# Editing a nanobody against an Imm33 protein

The target is a bacterial immunity protein Imm33 domain-containing protein.

Target sequence: MGLGASIVSNNILRNKANIKWIFREDSVDELDNGWRFFSKIDTEEYLSHSENMSVCDWSTIVEIESAVLSIFNVPIGTELILIYEGEKKYFLDSNTGEKIF

Starting nanobody: EVQLVESGGGVVQPGRSLRLSCAASGFIFKYKTFHWVRQAPGKGLEWIGNIITDGTTDYNPSLKSLVTISRDDSTNTLYLQMNSLRAEDTAIYYCARSRPPSDYLDYWGKGTLVTVSS

The two are predicted to dock like this:
Amino acid sequence: MGLGASIVSNNILRNKANIKWIFREDSVDELDNGWRFFSKIDTEEYLSHSENMSVCDWSTIVEIESAVLSIFNVPIGTELILIYEGEKKYFLDSNTGEKIF
Amino acid sequence: EVQLVESGGGVVQPGRSLRLSCAASGFIFKYKTFHWVRQAPGKGLEWIGNIITDGTTDYNPSLKSLVTISRDDSTNTLYLQMNSLRAEDTAIYYCARSRPPSDYLDYWGKGTLVTVSS
Repeated sequence: MGLGASIVSNNILRNKANIKWIFREDSVDELDNGWRFFSKIDTEEYLSHSENMSVCDWSTIVEIESAVLSIFNVPIGTELILIYEGEKKYFLDSNTGEKIF
Repeated sequence: EVQLVESGGGVVQPGRSLRLSCAASGFIFKYKTFHWVRQAPGKGLEWIGNIITDGTTDYNPSLKSLVTISRDDSTNTLYLQMNSLRAEDTAIYYCARSRPPSDYLDYWGKGTLVTVSS
């Protein structure tokens, strides 16, 4: 099990769009690591339907986007955006402006 | 600290136009969605509309022909343009933000009063 499980948009899992919006929230159970992953194309309406979201082990998220290895330890309450610059990716804290690569 | 400060309210005559501003600080403006909400005396909150990160707007259908929301990411300022003002538009006008993709309003300004009166 390792690093718990996260909630992820099915638009990401089905390759409709890349990860864009990332939050670390309070865990809802012992297996929940608090991470939530949403795509640029996700709307509130889409996300209001539980069938459009999946629970994924952290290792599955790493397979989809290895950049997430750099954010594992950020605190609960963190709000991040995944920025794509050419071949490089980094996370930007949308409140503080801190970059995490 | 997150701050949203509305300005531009005041007393205006019916039929006139008014532009409200919302100055934002304490966060990265261009990555947030913003909303305008108003509350007339003795009434509940009425959502006016929003503007998301790419500038796309959505409006309360009852107000759509009368209002325009815009944002200037270079000055961290949100705007509400109101036209053909009527007495029923008298209200406190609030700006609020949400974090995409959610439209939950996590921070609100204190509001600016608009009074439409002869």

All structures and binding outcomes here are computed predictions, with no measurements behind them.

## Step 1: Ile28→Asn, Ser102→Gly

Problem: In the binder's CDR1 loop, Ile28 rests against target Ser94 and Gly97. Ser102, in CDR3, grazes target Glu44. What happens to binding with Ile28→Asn and Ser102→Gly?

Solution: Predicted binding gets much weaker, and no reliable pose emerges. Polar asparagine may pack poorly, or glycine may loosen CDR3. The starting nanobody remains the baseline, our best design so far.

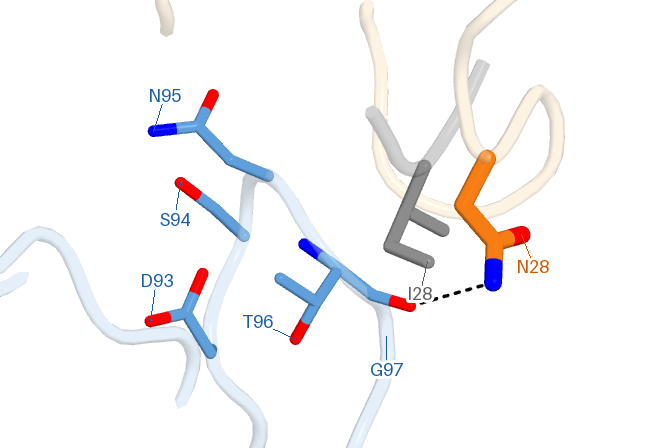
Ile28→Asn near target Ser94 and Gly97, with the old side chain gray, the new one orange and target residues blue. These views use one predicted model apiece and draw its polar contacts as dashes; the text goes by what most predictions agree on, which may be fewer bonds.

## Step 2: Phe27→Met, Arg99→Tyr

Problem: Binder Phe27 brushes target Ser94 and Asn95, while Arg99 lies against target Phe23 and forms salt bridges with Glu25 and Glu79. Are Phe27→Met and Arg99→Tyr expected to increase affinity?

Solution: No; a large decrease is expected. The pose is uncertain, but neutral tyrosine probably suits the two acidic partners poorly. Methionine may also contribute.

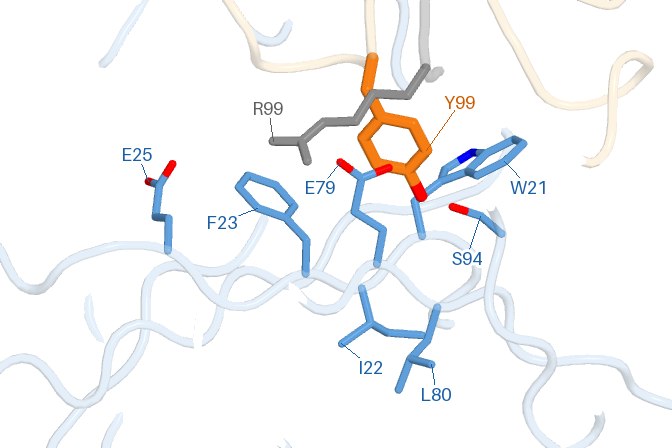
Arg99→Tyr beside target Phe23, Glu25 and Glu79.

## Step 3: Phe34→Leu, Asn50→Arg

Problem: Neither Phe34 in CDR1 nor Asn50 in CDR2 steadily touches the target. Gain, loss or no change from Phe34→Leu and Asn50→Arg?

Solution: A predicted gain, and both edits enter the baseline. The contacts do not explain it: neither new residue holds the target, and binder Lys32 loses its hydrogen bond to target Asn95.

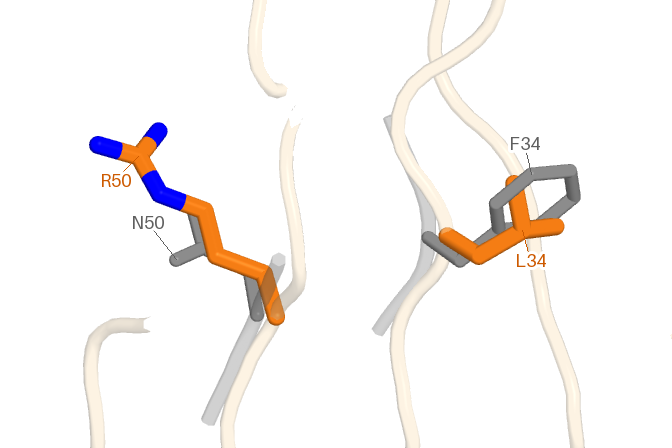
Asn50→Arg and Phe34→Leu, with no target residue near enough to draw.

## Step 4: Ile28→Leu, Tyr31→Arg

Problem: Binder Ile28 meets target Ser94 and Gly97, and Tyr31 covers target Ile81 and Leu92. If the binder carried Ile28→Leu and Tyr31→Arg, would binding get stronger?

Solution: No, it is predicted to weaken sharply, with no dependable pose. Leucine resembles isoleucine, so the likelier cause is charged arginine facing a hydrophobic patch.

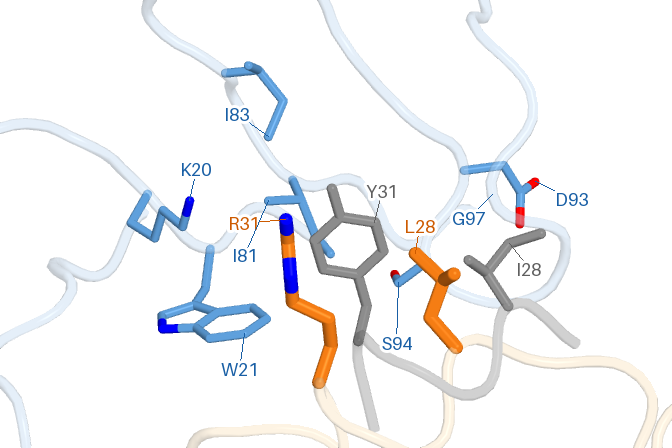
Ile28→Leu and Tyr31→Arg near target Ile81, Ile83 and Ser94.

## Step 5: Phe27→Gln, Pro101→Ile

Problem: Binder Phe27 touches target Asn95, and Pro101 nestles among target Trp21, Phe23, Phe38 and Leu47. Where does a variant with Phe27→Gln and Pro101→Ile stand relative to the baseline?

Solution: Far behind in predicted binding, its placement unresolved. Branched isoleucine may be the wrong shape for this aromatic pocket, or glutamine may unsettle CDR1.

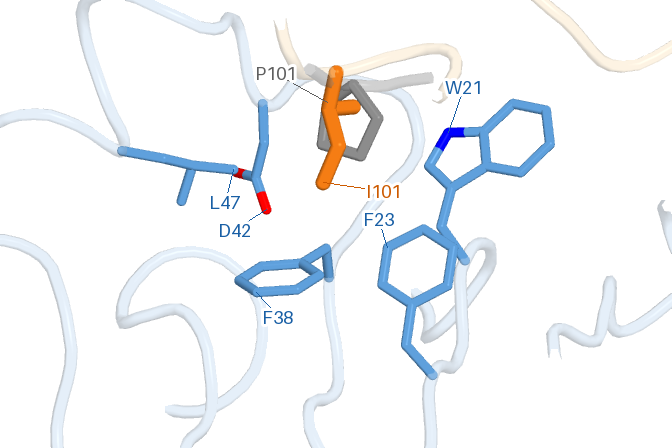
Pro101→Ile among target Trp21, Phe23, Phe38 and Leu47.

## Step 6: Ile28→Asn, Arg99→Lys, Pro101→Leu

Problem: Binder Ile28 contacts target Ser94, Arg99 pairs with target Glu25 and Glu79, and Pro101 occupies the pocket. Does a variant with Ile28→Asn, Arg99→Lys and Pro101→Leu outperform the baseline?

Solution: No, it is predicted to underperform badly and finds no convincing pose. Three contact points change together, so none can be singled out.

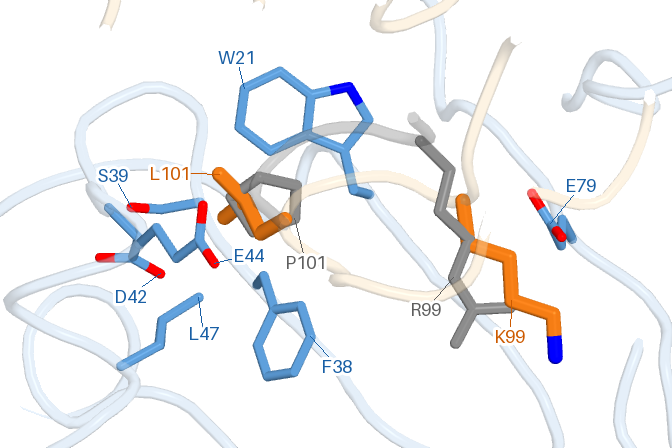
Pro101→Leu and Arg99→Lys near target Trp21, Phe38 and Glu79.

## Step 7: Pro101→Phe, Asp103→Tyr

Problem: Binder Pro101 sits in the pocket, while Asp103 makes a backbone hydrogen bond with the like-charged target Glu44. What happens to binding with Pro101→Phe and Asp103→Tyr?

Solution: Predicted binding improves greatly, and both edits carry forward. Phe101 presses against target Trp21, Phe38, Glu44 and Leu47, with a backbone hydrogen bond to Glu44. Tyr103 makes no lasting contact.

Elsewhere, binder Ile28 gains target Leu92 and Tyr31 gains target Trp21 and Ser94, while binder Arg97 and Arg99 lose salt bridges to target Glu79. A broad ring plausibly fills the aromatic pocket better, though this step does not separate the edits.

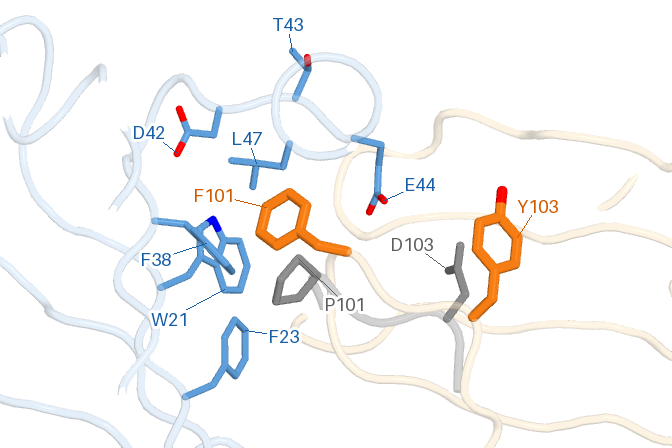
Pro101→Phe and Asp103→Tyr near target Trp21, Phe38 and Glu44, with the old binder laid onto the new pose.

## Step 8: Arg50→Tyr, Phe101→Asn

Problem: Binder Arg50 now forms a salt bridge with target Glu44, and Phe101 fills the pocket. Are Arg50→Tyr and Phe101→Asn expected to increase affinity?

Solution: No; a steep decrease is expected, with no trustworthy pose. Small, polar asparagine probably leaves the hydrophobic pocket underfilled, although tyrosine may add to the cost.

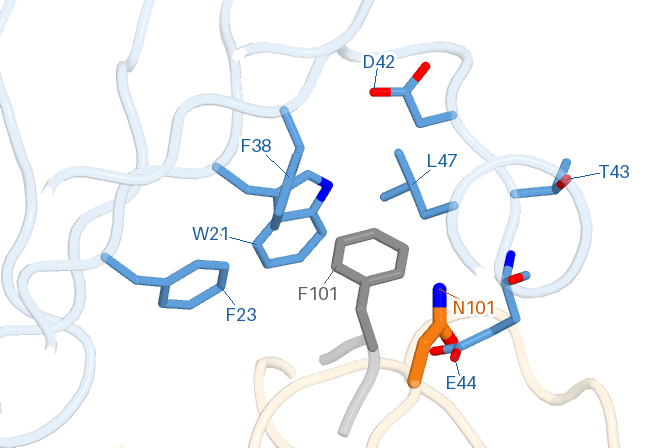
Phe101→Asn near target Trp21, Phe38 and Leu47, with the variant laid onto the earlier pose.

## Step 9: Ile28→Leu, Arg50→Asn

Problem: Binder Ile28 touches target Leu92, Ser94 and Gly97, hydrogen-bonding backbone to backbone with Ser94. Arg50 pairs with target Glu44. Gain, loss or no change from Ile28→Leu and Arg50→Asn?

Solution: Essentially no predicted change, so the baseline stays. Leu28 keeps isoleucine's contacts, Asn50 has no steady partner, and binder Tyr31 slips off target Ser94. The salt bridge appears dispensable.

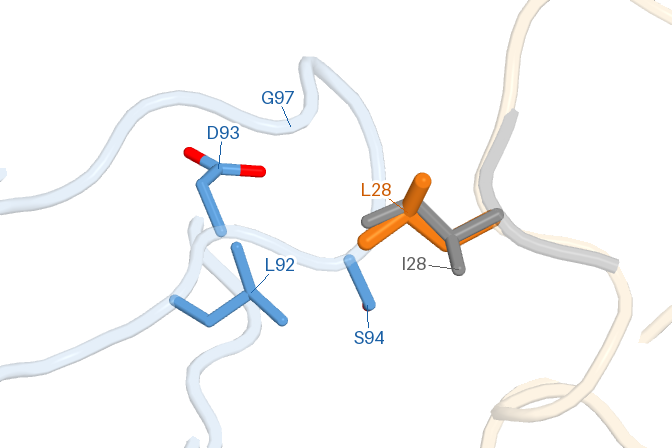
Ile28→Leu against target Leu92, Ser94 and Gly97.

## Step 10: Lys32→Ser, Thr53→Phe, Arg99→Tyr

Problem: Binder Lys32 and Arg99 form salt bridges with target Glu79 and Glu25 respectively, and Thr53 skims target Trp21. With Lys32→Ser, Thr53→Phe and Arg99→Tyr, would binding get stronger?

Solution: No, modelled binding weakens greatly and the pose is unresolved. Removing two positive charges opposite glutamates is a likely cause.

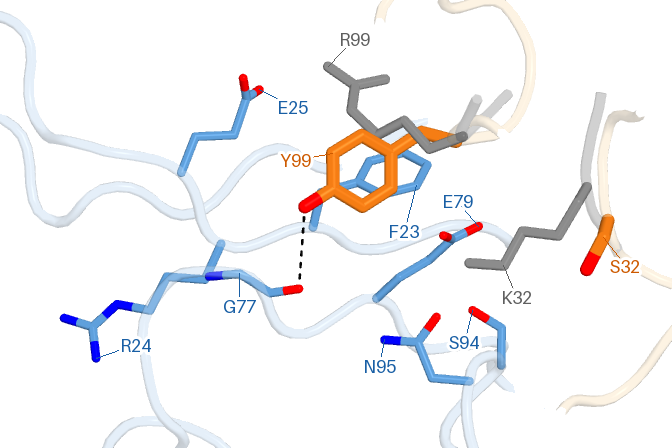
Arg99→Tyr and Lys32→Ser near target Glu25, Glu79 and Ser94.

## Step 11: Tyr31→Phe, Thr53→Val, Arg99→Lys

Problem: Binder Tyr31 contacts target Trp21, Ile81, Leu92 and Ser94. Thr53 grazes target Trp21, and Arg99 meets target Phe23, Glu25 and Glu79. Where do Tyr31→Phe, Thr53→Val and Arg99→Lys leave the design?

Solution: Far behind the baseline in predicted binding, without a settled pose. Even conservative edits remove something: here, either lost hydroxyl or arginine's flat guanidinium group may matter.

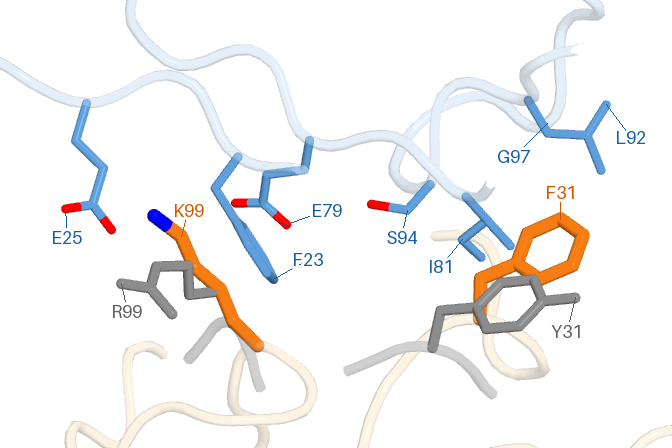
Tyr31→Phe and Arg99→Lys near target Glu25, Ile81 and Leu92.

## Step 12: Tyr31→Phe, Phe101→Met, Ser102→Val

Problem: Binder Tyr31 covers the hydrophobic patch, Phe101 fills the pocket, and Ser102 has no steady contact. Does a variant with Tyr31→Phe, Phe101→Met and Ser102→Val outperform the baseline?

Solution: No, its computed binding is far poorer, with no reliable placement. Flexible methionine may replace a flat ring badly, but the other edits remain suspects.

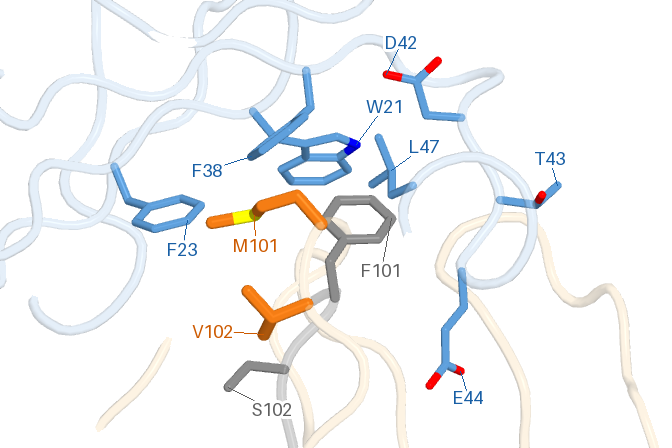
Phe101→Met and Ser102→Val near target Trp21, Phe38 and Glu44.

## Step 13: Tyr31→Phe, Arg99→Tyr

Problem: Binder Tyr31 lies over target Ile81 and Leu92, and Arg99 pairs with target Glu25. What happens to binding with Tyr31→Phe and Arg99→Tyr?

Solution: It gets much weaker in the prediction, and no clear pose emerges. Tyrosine at 99 again accompanies a loss, which suggests arginine matters without isolating its effect.

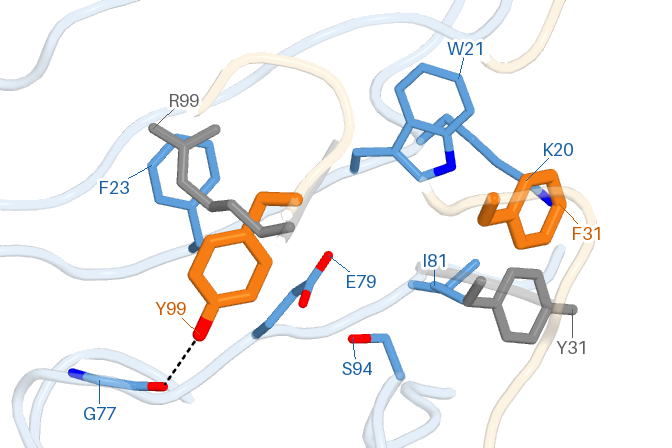
Tyr31→Phe and Arg99→Tyr near target Trp21, Phe23 and Glu79.

## Step 14: Arg50→Pro, Arg99→Met, Pro100→Met

Problem: Binder Arg50 and Arg99 pair with target Glu44 and Glu25 respectively, while Pro100 leans on target Trp21 and Phe23. Are Arg50→Pro, Arg99→Met and Pro100→Met expected to increase affinity?

Solution: No; a large drop is expected, and the pose is uncertain. Methionine cannot form a salt bridge, and adding or removing proline may reshape either loop.

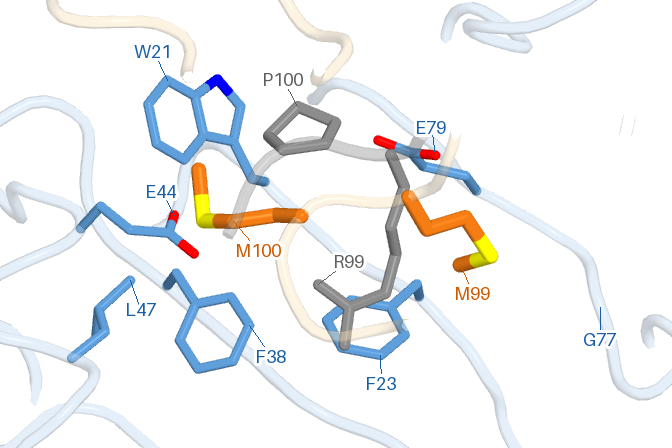
Arg99→Met and Pro100→Met near target Trp21, Phe23 and Glu79.

## Step 15: Ile28→Leu, Arg50→Asn, Tyr103→Asp

Problem: Binder Ile28 touches target Leu92, Ser94 and Gly97, Arg50 pairs with target Glu44, and Tyr103 has no steady partner. Gain, loss or no change from Ile28→Leu, Arg50→Asn and Tyr103→Asp?

Solution: A predicted gain, and all three join the baseline. Leu28 preserves the contacts, while neither Asn50 nor Asp103 holds the target. The first two edits are neutral together in step 9, which points to Tyr103→Asp, though the contacts do not show why.

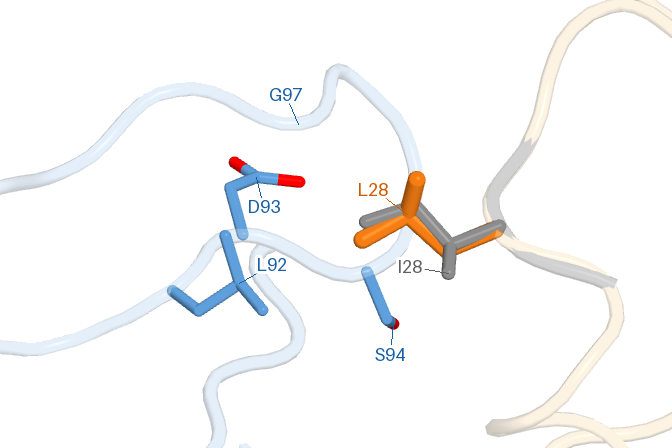
Ile28→Leu beside target Leu92, Ser94 and Gly97.

## Step 16: Lys32→Tyr, Ile52→Asp, Asp103→Ser

Problem: Binder Lys32 bonds with target Glu79, Ser94 and Asn95, Ile52 rests on target Glu44, and Asp103 has no steady contact. With Lys32→Tyr, Ile52→Asp and Asp103→Ser, would binding get stronger?

Solution: No, it is predicted to weaken greatly. Tyr32 hydrogen-bonds to the same three partners but lacks the salt bridge. Asp52 leaves target Glu44, which Ser103 only brushes. Binder Pro100 loses target Phe23, and Phe101 its hydrogen bond to target Glu44. Lost attraction at 32 and charge repulsion at 52 are plausible causes.

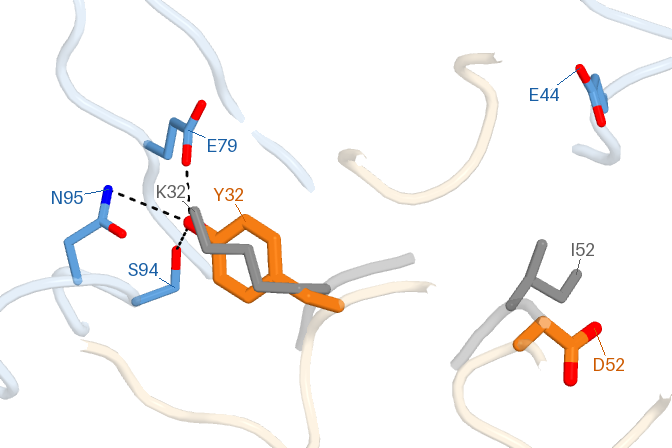
Lys32→Tyr and Ile52→Asp near target Glu44, Glu79, Ser94 and Asn95.

## Step 17: Phe27→Tyr, Lys32→Tyr

Problem: Binder Phe27 grazes target Ser94 and Asn95. Lys32 hydrogen-bonds to both and pairs with target Glu79. Does a variant with Phe27→Tyr and Lys32→Tyr outperform the baseline?

Solution: No, it is predicted to underperform by a wide margin, without a dependable pose. Losing lysine's charge is again a likely reason, though the edit is never tried alone.

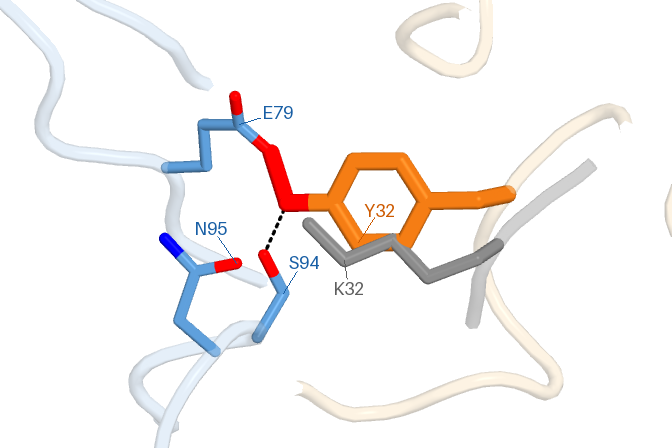
Lys32→Tyr near target Glu79, Ser94 and Asn95.

## What this target wants

The best design comes from step 15. It differs from the start by Ile28→Leu, Phe34→Leu and Pro101→Phe, has a confidently modelled interface, and is predicted to bind far better.

Final nanobody: EVQLVESGGGVVQPGRSLRLSCAASGFLFKYKTLHWVRQAPGKGLEWIGNIITDGTTDYNPSLKSLVTISRDDSTNTLYLQMNSLRAEDTAIYYCARSRPFSDYLDYWGKGTLVTVSS

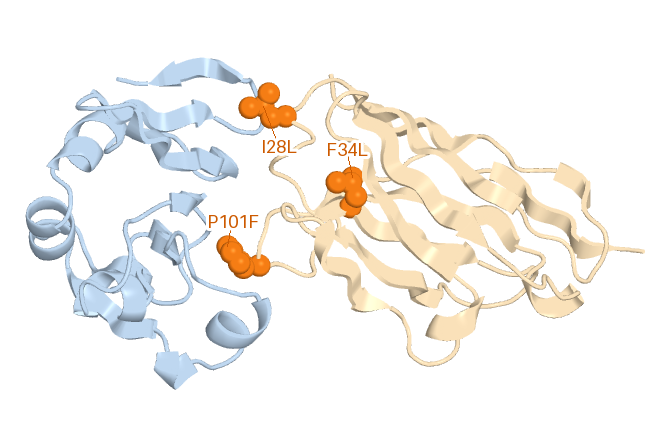
The final complex, with the target pale blue, the binder pale orange and side chains that differ from the start as orange spheres.

In CDR3, the predictions favor an aromatic phenylalanine at 101 for the pocket lined by target Trp21, Phe38 and Leu47. Beside it, they favor proline at 100 against target Trp21 and Phe23, and arginine at 99 reaching target Glu25.

In CDR1, they favor leucine or isoleucine at 28 beside target Ser94, tyrosine at 31 over target Ile81 and Leu92, and positively charged lysine at 32 opposite target Glu79. Among residues without steady contacts, aspartate is preferred to tyrosine at binder position 103.

The predictions disfavor designs with asparagine at 28 or 101, aliphatic side chains at 101, an acid at 52, or even conservative replacements at 31 and 99. Each of these edits comes bundled with others, so its individual cost remains an inference.